Student: The target is a CRISPR-associated protein from Eubacteriales: MMKKPFINFTNHSSDKWGSRQREEAEKYGEIMDIPFPAVSALAKEKEIQDMAEKYIERIVRSDPAAVLCQGEFCLAYQVILGLRKRGIVVLAACSERYVEEIGDKREVRFIFEQFRSYL

The starting binder is a nanobody, numbered sequentially along its chain: QVQLQESGGGLVQPGGSLRLSCAASGFTVINARMYWVRQAPGEGREWVSVIYAGAGDTYYADSVKGRFTIARDNVKNTLYLLMDSLKSDDTAVYYCAAWIIRRLGSPGIDHWGQGTQVTVSS

Structure prediction before any mutation:
């Protein structure tokens, strides 16, 4: 039986995720990181299209069970569209914001709640 | 109910050709990611080729690239594997498979055919 990966296409590597997020991703498949690239503010629309085509190809060649995609809006949108047109499940990580007091400081934490599909 | 039925296997000489067919029912082949996977005697299953839903881009294992072609016929709802330049190490049971997602955002489920034997021998 072939094992399909869960693609982490974000700039947050999976080794830094909390256990709940990792466990939810593993329900889809084995986690594989493909770091979401930095996108120059000077990049033109054609450059975005070209980047998207390259990343879509990398991702589809991995035979993914699902793809977590978050990053620069223009590139992410094009990648999401290309993957969705191929019937690939594409997700966002949804987190709640919490404020904690640690000593005399206030810390803001984001706690993973669920993956939600890009429709 | 999803069903996949392979056919077209047989005995061929090295250098020969075969076309495998996989008749599909319970879903439309253009809407599914579909595969050929093979299993040689005493070995695990080896991914051979995939065709993606929609536009139908295709990918191949290095061991078969340039010799095998995956294709689909949307009218007959059938997946094909065209095998050319066959070698003895292509001998295997060939399985058709479909990865089907029932609900948006849910994990997909593999569906498998029963397999068809391909034997490449002098």

Tutor: Every structure and every verdict on binding here is computed rather than measured.

Student: What does p.Ser106Gly do in the binder's CDR3, where serine grazes target Tyr28 and Val89?

Tutor: It is predicted to be neutral, so the baseline stays. Glycine still brushes Tyr28, suggesting that the serine side chain contributes little.

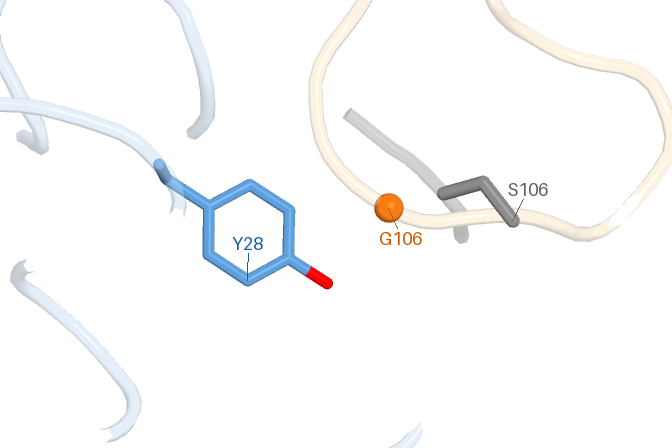
The change p.Ser106Gly beside target Tyr28, with the old side chain gray, the new one orange and target residues blue. Each close-up shows one of several predicted models, with close polar atoms joined by dashes; the text follows the consensus of the predictions, so the two can differ.

Student: What about p.Tyr35His with p.Ile101Met? In CDR1, Tyr35 rests against target Met2, Lys4 and Asp63 and hydrogen-bonds to Asp63, while CDR3's Ile101 meets target Val89.

Tutor: The pair is predicted to be strongly deleterious and is dropped. No reliable binding arrangement emerges, and this step cannot separate the effects of the two changes.

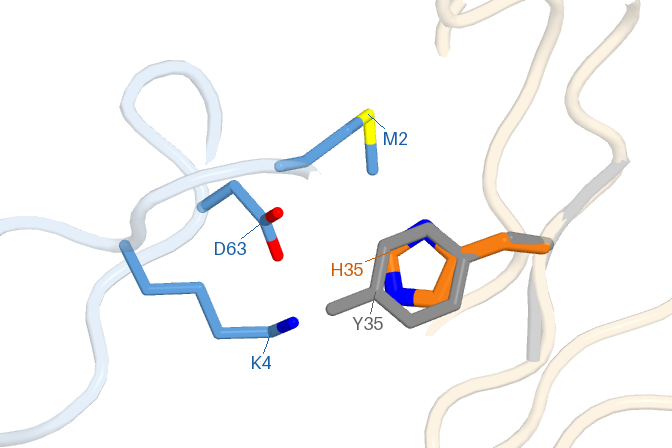
The change p.Tyr35His, overlaid on the earlier pose, with target Met2, Lys4 and Asp63.

Student: And if p.Tyr35His comes with p.Ala53Lys, at a CDR2 alanine that lightly touches target Lys85 and Arg86?

Tutor: That is computed to be highly unfavorable too, with no dependable pose. The new lysine might be repelled by those positive neighbors, but the shared loss of Tyr35 could also explain both results.

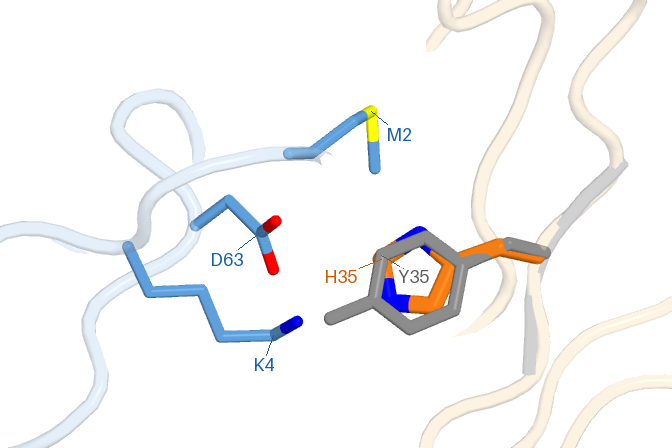
Target Met2, Lys4 and Asp63 around p.Tyr35His, superimposed on the earlier pose.

Student: The next step combines p.Arg33Ile and p.Gly54Asp. CDR1's Arg33 forms a salt bridge with target Asp63 and hydrogen-bonds to the backbone of target Pro64; CDR2's Gly54 skims target Lys85.

Tutor: Together they are predicted to be severely damaging, and the binder's placement becomes uncertain. Isoleucine cannot make either of arginine's polar contacts, a plausible cause, although replacing the flexible glycine may also matter.

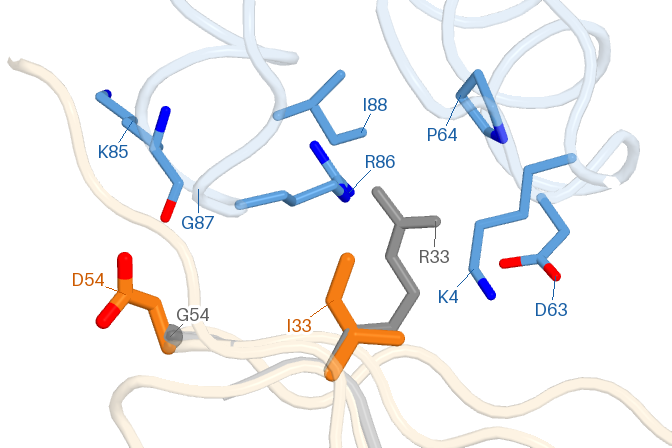
The changes p.Arg33Ile and p.Gly54Asp on the earlier pose, near target Asp63, Pro64, Lys85 and Arg86.

Student: How does p.Tyr35Asp fare alone, replacing the tyrosine that bonds to target Asp63?

Tutor: It is predicted to be strongly deleterious, again without a trustworthy pose. Aspartate removes the ring and would bring negative charge near Asp63, so lost packing and repulsion are both likely. The starting design remains the baseline.

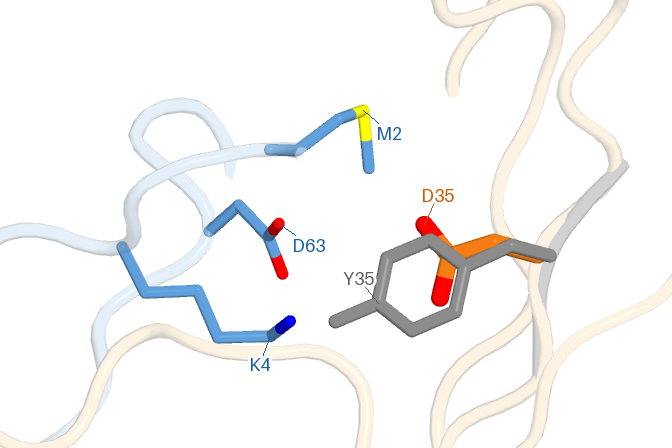
The change p.Tyr35Asp, placed on the earlier pose, with target Met2, Lys4 and Asp63.

Student: In CDR3, Asp110 makes a salt bridge with target Lys4. What comes of p.Asp110Glu?

Tutor: This change is predicted to be beneficial and enters the baseline. Glu110 gives up the salt bridge, lies against target Met1 and Met2, and hydrogen-bonds to the Met2 backbone. In the binder's framework, Trp112 takes over contact with Met2 from Val37 and Trp47, while binder Tyr59 gains a hydrogen bond to target Glu57. Glutamate's extra methylene probably provides the reach to engage the target's N-terminus.

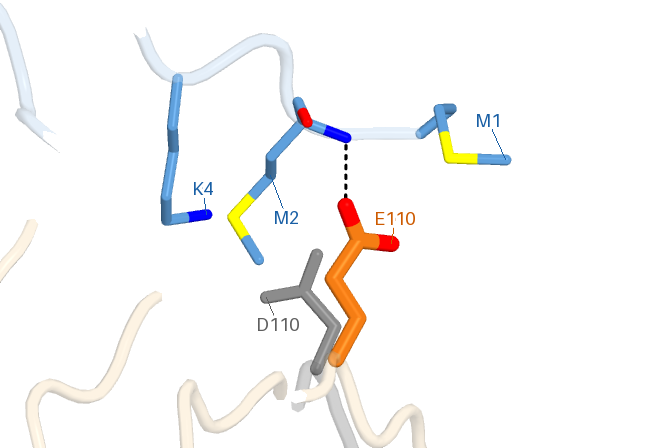
The change p.Asp110Glu with target Met1, Met2 and Lys4.

Student: What about p.Gly105Ile, where the CDR3 backbone hydrogen-bonds to target Tyr28?

Tutor: It is predicted to be tolerated, without a gain, and is not carried forward. The bond survives, as it needs no particular side chain, though binder Leu104 loses its contact with target Leu119.

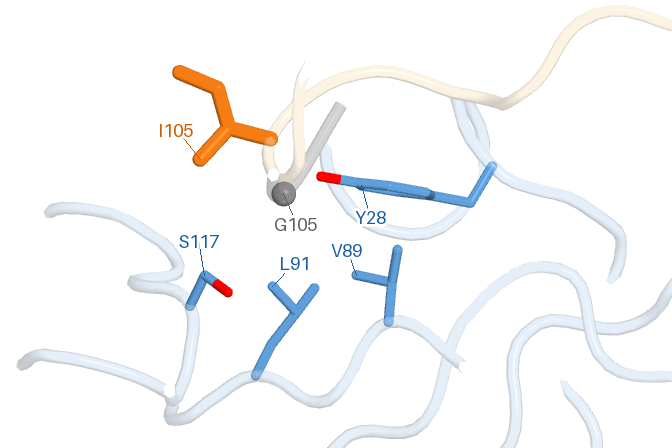
The change p.Gly105Ile among target Tyr28, Val89, Leu91 and Ser117.

Student: The change p.Tyr35Phe removes only a hydroxyl. In the baseline, that tyrosine still touches target Met2, Lys4 and Asp63 and bonds to Asp63.

Tutor: The result is computed to be very unfavorable. Phenylalanine stays against Lys4 and Asp63 but loses the hydrogen bond and the Met2 contact. Binder Trp47 regains Met2, yet binder Tyr59 and Glu110 lose their hydrogen bonds, and binder Asp57 stops packing against target Arg86. The hydroxyl seems to position the wider interface in a way that a ring alone cannot.

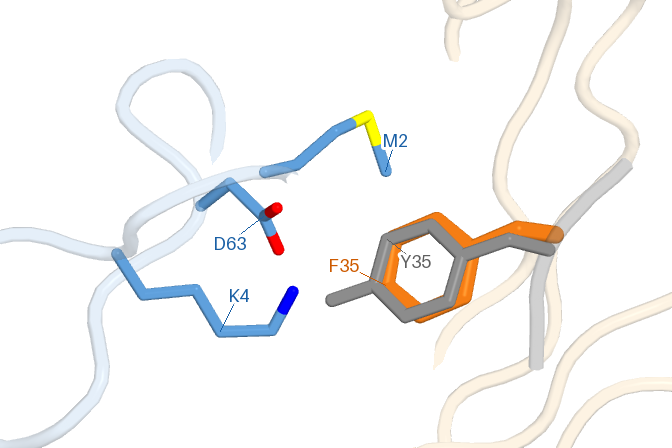
The change p.Tyr35Phe beside target Met2, Lys4 and Asp63.

Student: CDR2's Tyr59 lies along Glu57, Val60 and Arg61 of a target helix, bonding to Glu57. What happens with p.Tyr59Asp?

Tutor: It is predicted to be severely damaging. Aspartate holds no lasting contact, and packing also disappears between binder Tyr52 and target Arg86, and between binder Pro107 and target Tyr28. A short acid probably cannot cover the helix and may be repelled by Glu57.

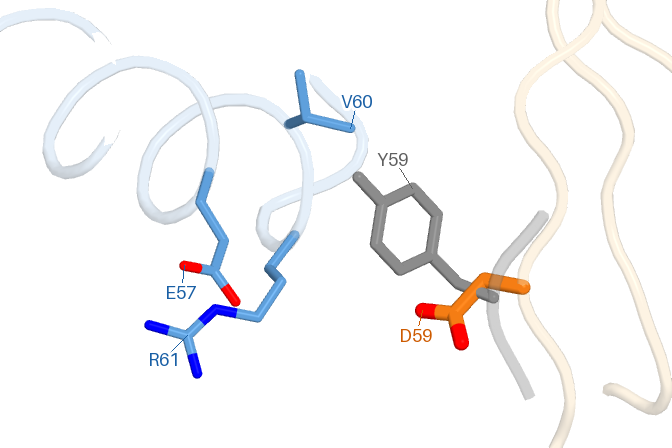
The change p.Tyr59Asp with target Glu57, Val60 and Arg61.

Student: And p.Pro107Asp, at the CDR3 proline resting on target Tyr28?

Tutor: That step is computed to be unfavorable. Aspartate only grazes Tyr28, binder Tyr59 loses its hydrogen bond, and binder Glu110 no longer packs against target Met2. Proline's nonpolar ring likely suits the aromatic surface better and may steady the loop.

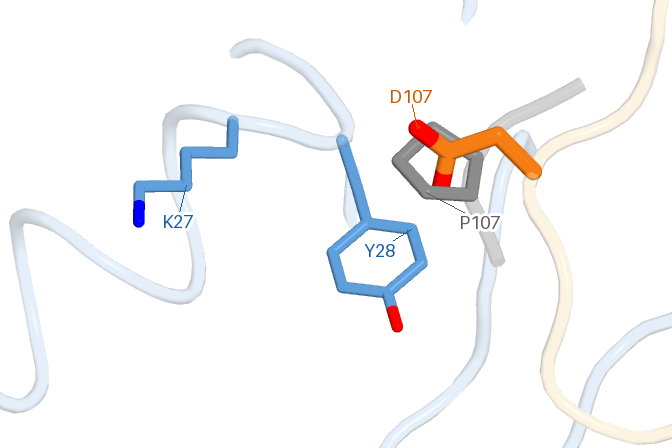
The change p.Pro107Asp near target Lys27 and Tyr28.

Student: What does p.Arg33Ser do by itself, given arginine's links to target Asp63 and Pro64?

Tutor: It is predicted to be strongly deleterious, leaving no convincing model of the complex. This isolates position 33: serine, like the earlier isoleucine, lacks the length and positive charge that this site appears to need.

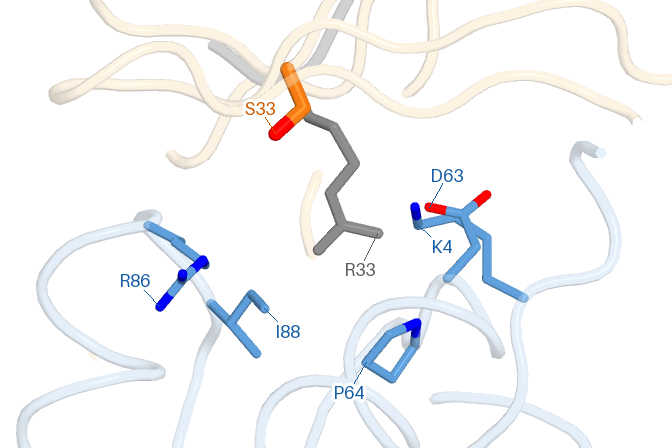
The change p.Arg33Ser with target Lys4, Asp63, Pro64, Arg86 and Ile88.

Student: Binder Asp57, in CDR2, leans on target Arg86 and forms a salt bridge with it. How about p.Asp57Ser?

Tutor: The swap is predicted to be damaging, so aspartate stays. Serine still touches Arg86 and hydrogen-bonds to it, while binder Pro107 loses its packing against target Tyr28. A neutral hydrogen bond apparently does not replace the charge pair.

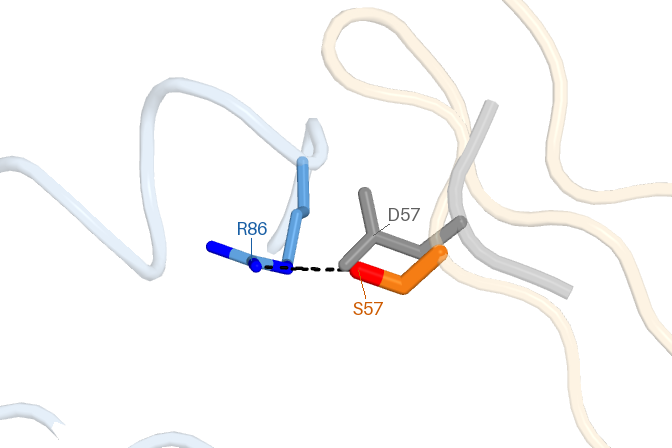
The change p.Asp57Ser beside target Arg86.

Student: Nearby in CDR2, Ala55 makes glancing contact with target Lys85. What follows from p.Ala55Val?

Tutor: Valine is predicted to be advantageous and joins Glu110 in the baseline. It settles against target Arg86, although binder Tyr59 loses its bond to target Glu57. The branched side chain may bury more of arginine's surface than alanine can.

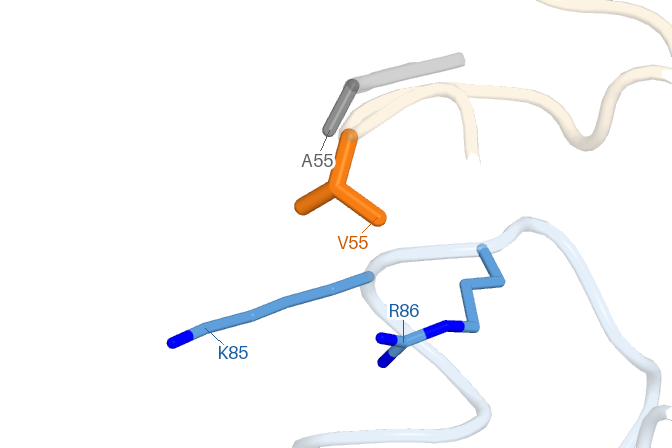
The change p.Ala55Val with target Lys85 and Arg86.

Student: Next come p.Tyr35Glu and p.Trp99Gly together. Tyr35 now contacts target Met2 and Asp63, keeping its hydrogen bond, and CDR3's Trp99 covers target Lys4 and Ala65.

Tutor: This pair is computed to be highly unfavorable, and no binding mode is assigned with confidence. Glutamate would place an acid beside Asp63, and glycine removes a large aromatic surface. Either could be responsible.

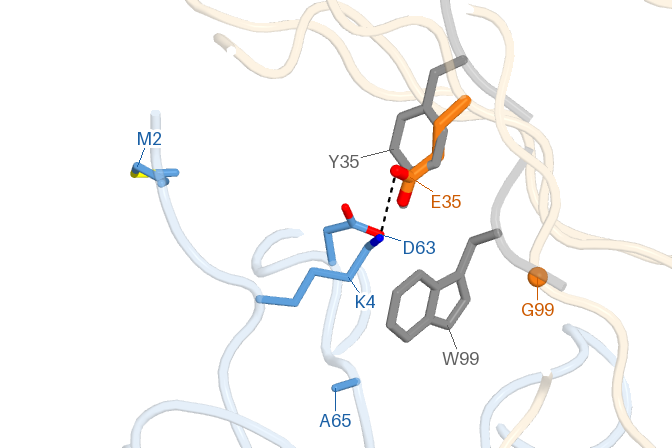
The changes p.Tyr35Glu and p.Trp99Gly with target Met2, Lys4, Asp63 and Ala65.

Student: What of p.Tyr52Leu? This CDR2 tyrosine nestles against target Val60, Arg86 and Ile88 and hydrogen-bonds to the Val60 backbone.

Tutor: It is predicted to be deleterious and is not kept. Leucine retains Val60 and Arg86 but loses Ile88 and the bond, suggesting that the site rewards tyrosine's reach and hydroxyl beyond simple hydrophobicity.

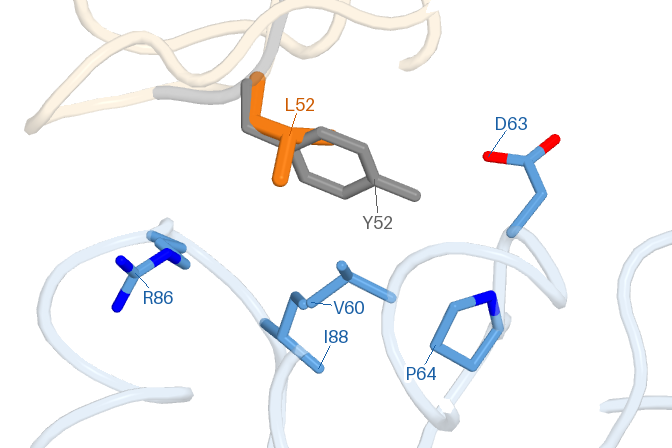
The change p.Tyr52Leu among target Val60, Asp63, Pro64, Arg86 and Ile88.

Student: CDR3's Leu104 sits against target Leu119. How does p.Leu104Tyr compare?

Tutor: It is predicted to be neutral, so leucine remains. Tyrosine keeps Leu119, adds packing with target Arg84, Val89 and Ser117, and hydrogen-bonds to Arg84 and the backbones of target Val90 and Tyr118. The contacts do not explain why this brings no gain.

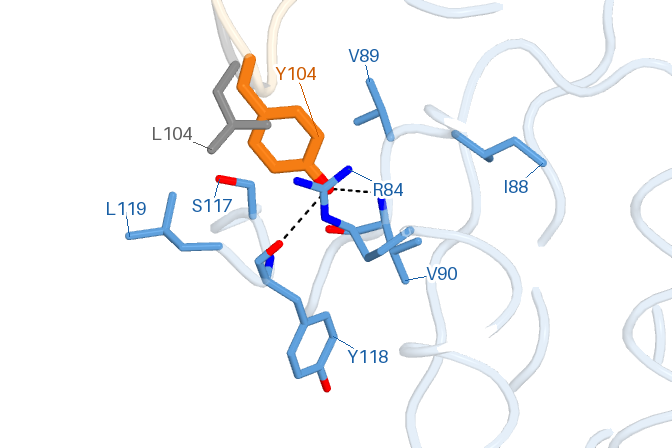
The change p.Leu104Tyr with target Arg84, Val89, Val90, Ser117, Tyr118 and Leu119.

Student: What about p.Val29Phe in CDR1 with p.Arg102Pro in CDR3? Neither original residue touches the target consistently.

Tutor: The combination is computed to be favorable and becomes the baseline. Neither new residue makes a stable target contact, and binder Tyr52 loses its packing against target Arg86, so the contacts offer no explanation. An effect on loop shape is possible, but neither change can be credited alone.

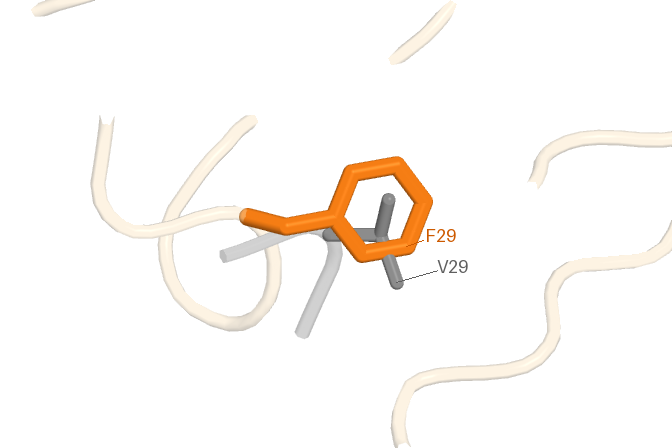
The change p.Val29Phe, with no target residue close enough to draw.

Student: Which design comes out best overall?

Tutor: The one carrying p.Val29Phe, p.Ala55Val, p.Arg102Pro and p.Asp110Glu. Together these are predicted to be strongly beneficial relative to the start, and the interface is modelled with confidence.

Its sequence is: QVQLQESGGGLVQPGGSLRLSCAASGFTFINARMYWVRQAPGEGREWVSVIYAGVGDTYYADSVKGRFTIARDNVKNTLYLLMDSLKSDDTAVYYCAAWIIPRLGSPGIEHWGQGTQVTVSS

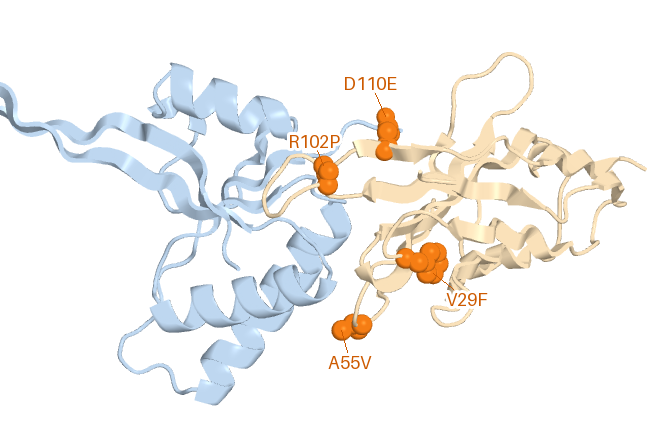
The whole final complex, with the target pale blue, the binder pale orange and side chains that differ from the start as orange spheres.

Student: So what does this target want from a binder?

Tutor: The predictions favor a long, positive arginine at binder position 33 and a tyrosine, hydroxyl included, at 35, both engaging target Asp63. In CDR2 they favor tyrosines at 52 and 59 around target Val60, and an acid at 57 facing target Arg86. Valine is preferred to alanine at 55, although its Arg86 contact is not evident in the final model.

In CDR3, they favor proline at 107 against target Tyr28 and glutamate at 110 reaching the target's N-terminus. Binder Trp99 and Ile101 supply nonpolar packing, but neither is tested alone, and Phe29 and Pro102 are supported only as a pair. Positions 104 to 106 accept the changes tried without improving, even when contacts are added.

The predictions argue against acids at binder positions 35, 59 and 107, against removing the charge at 33 or 57, and against trading the hydrogen-bonding tyrosines at 35 and 52 for purely nonpolar side chains.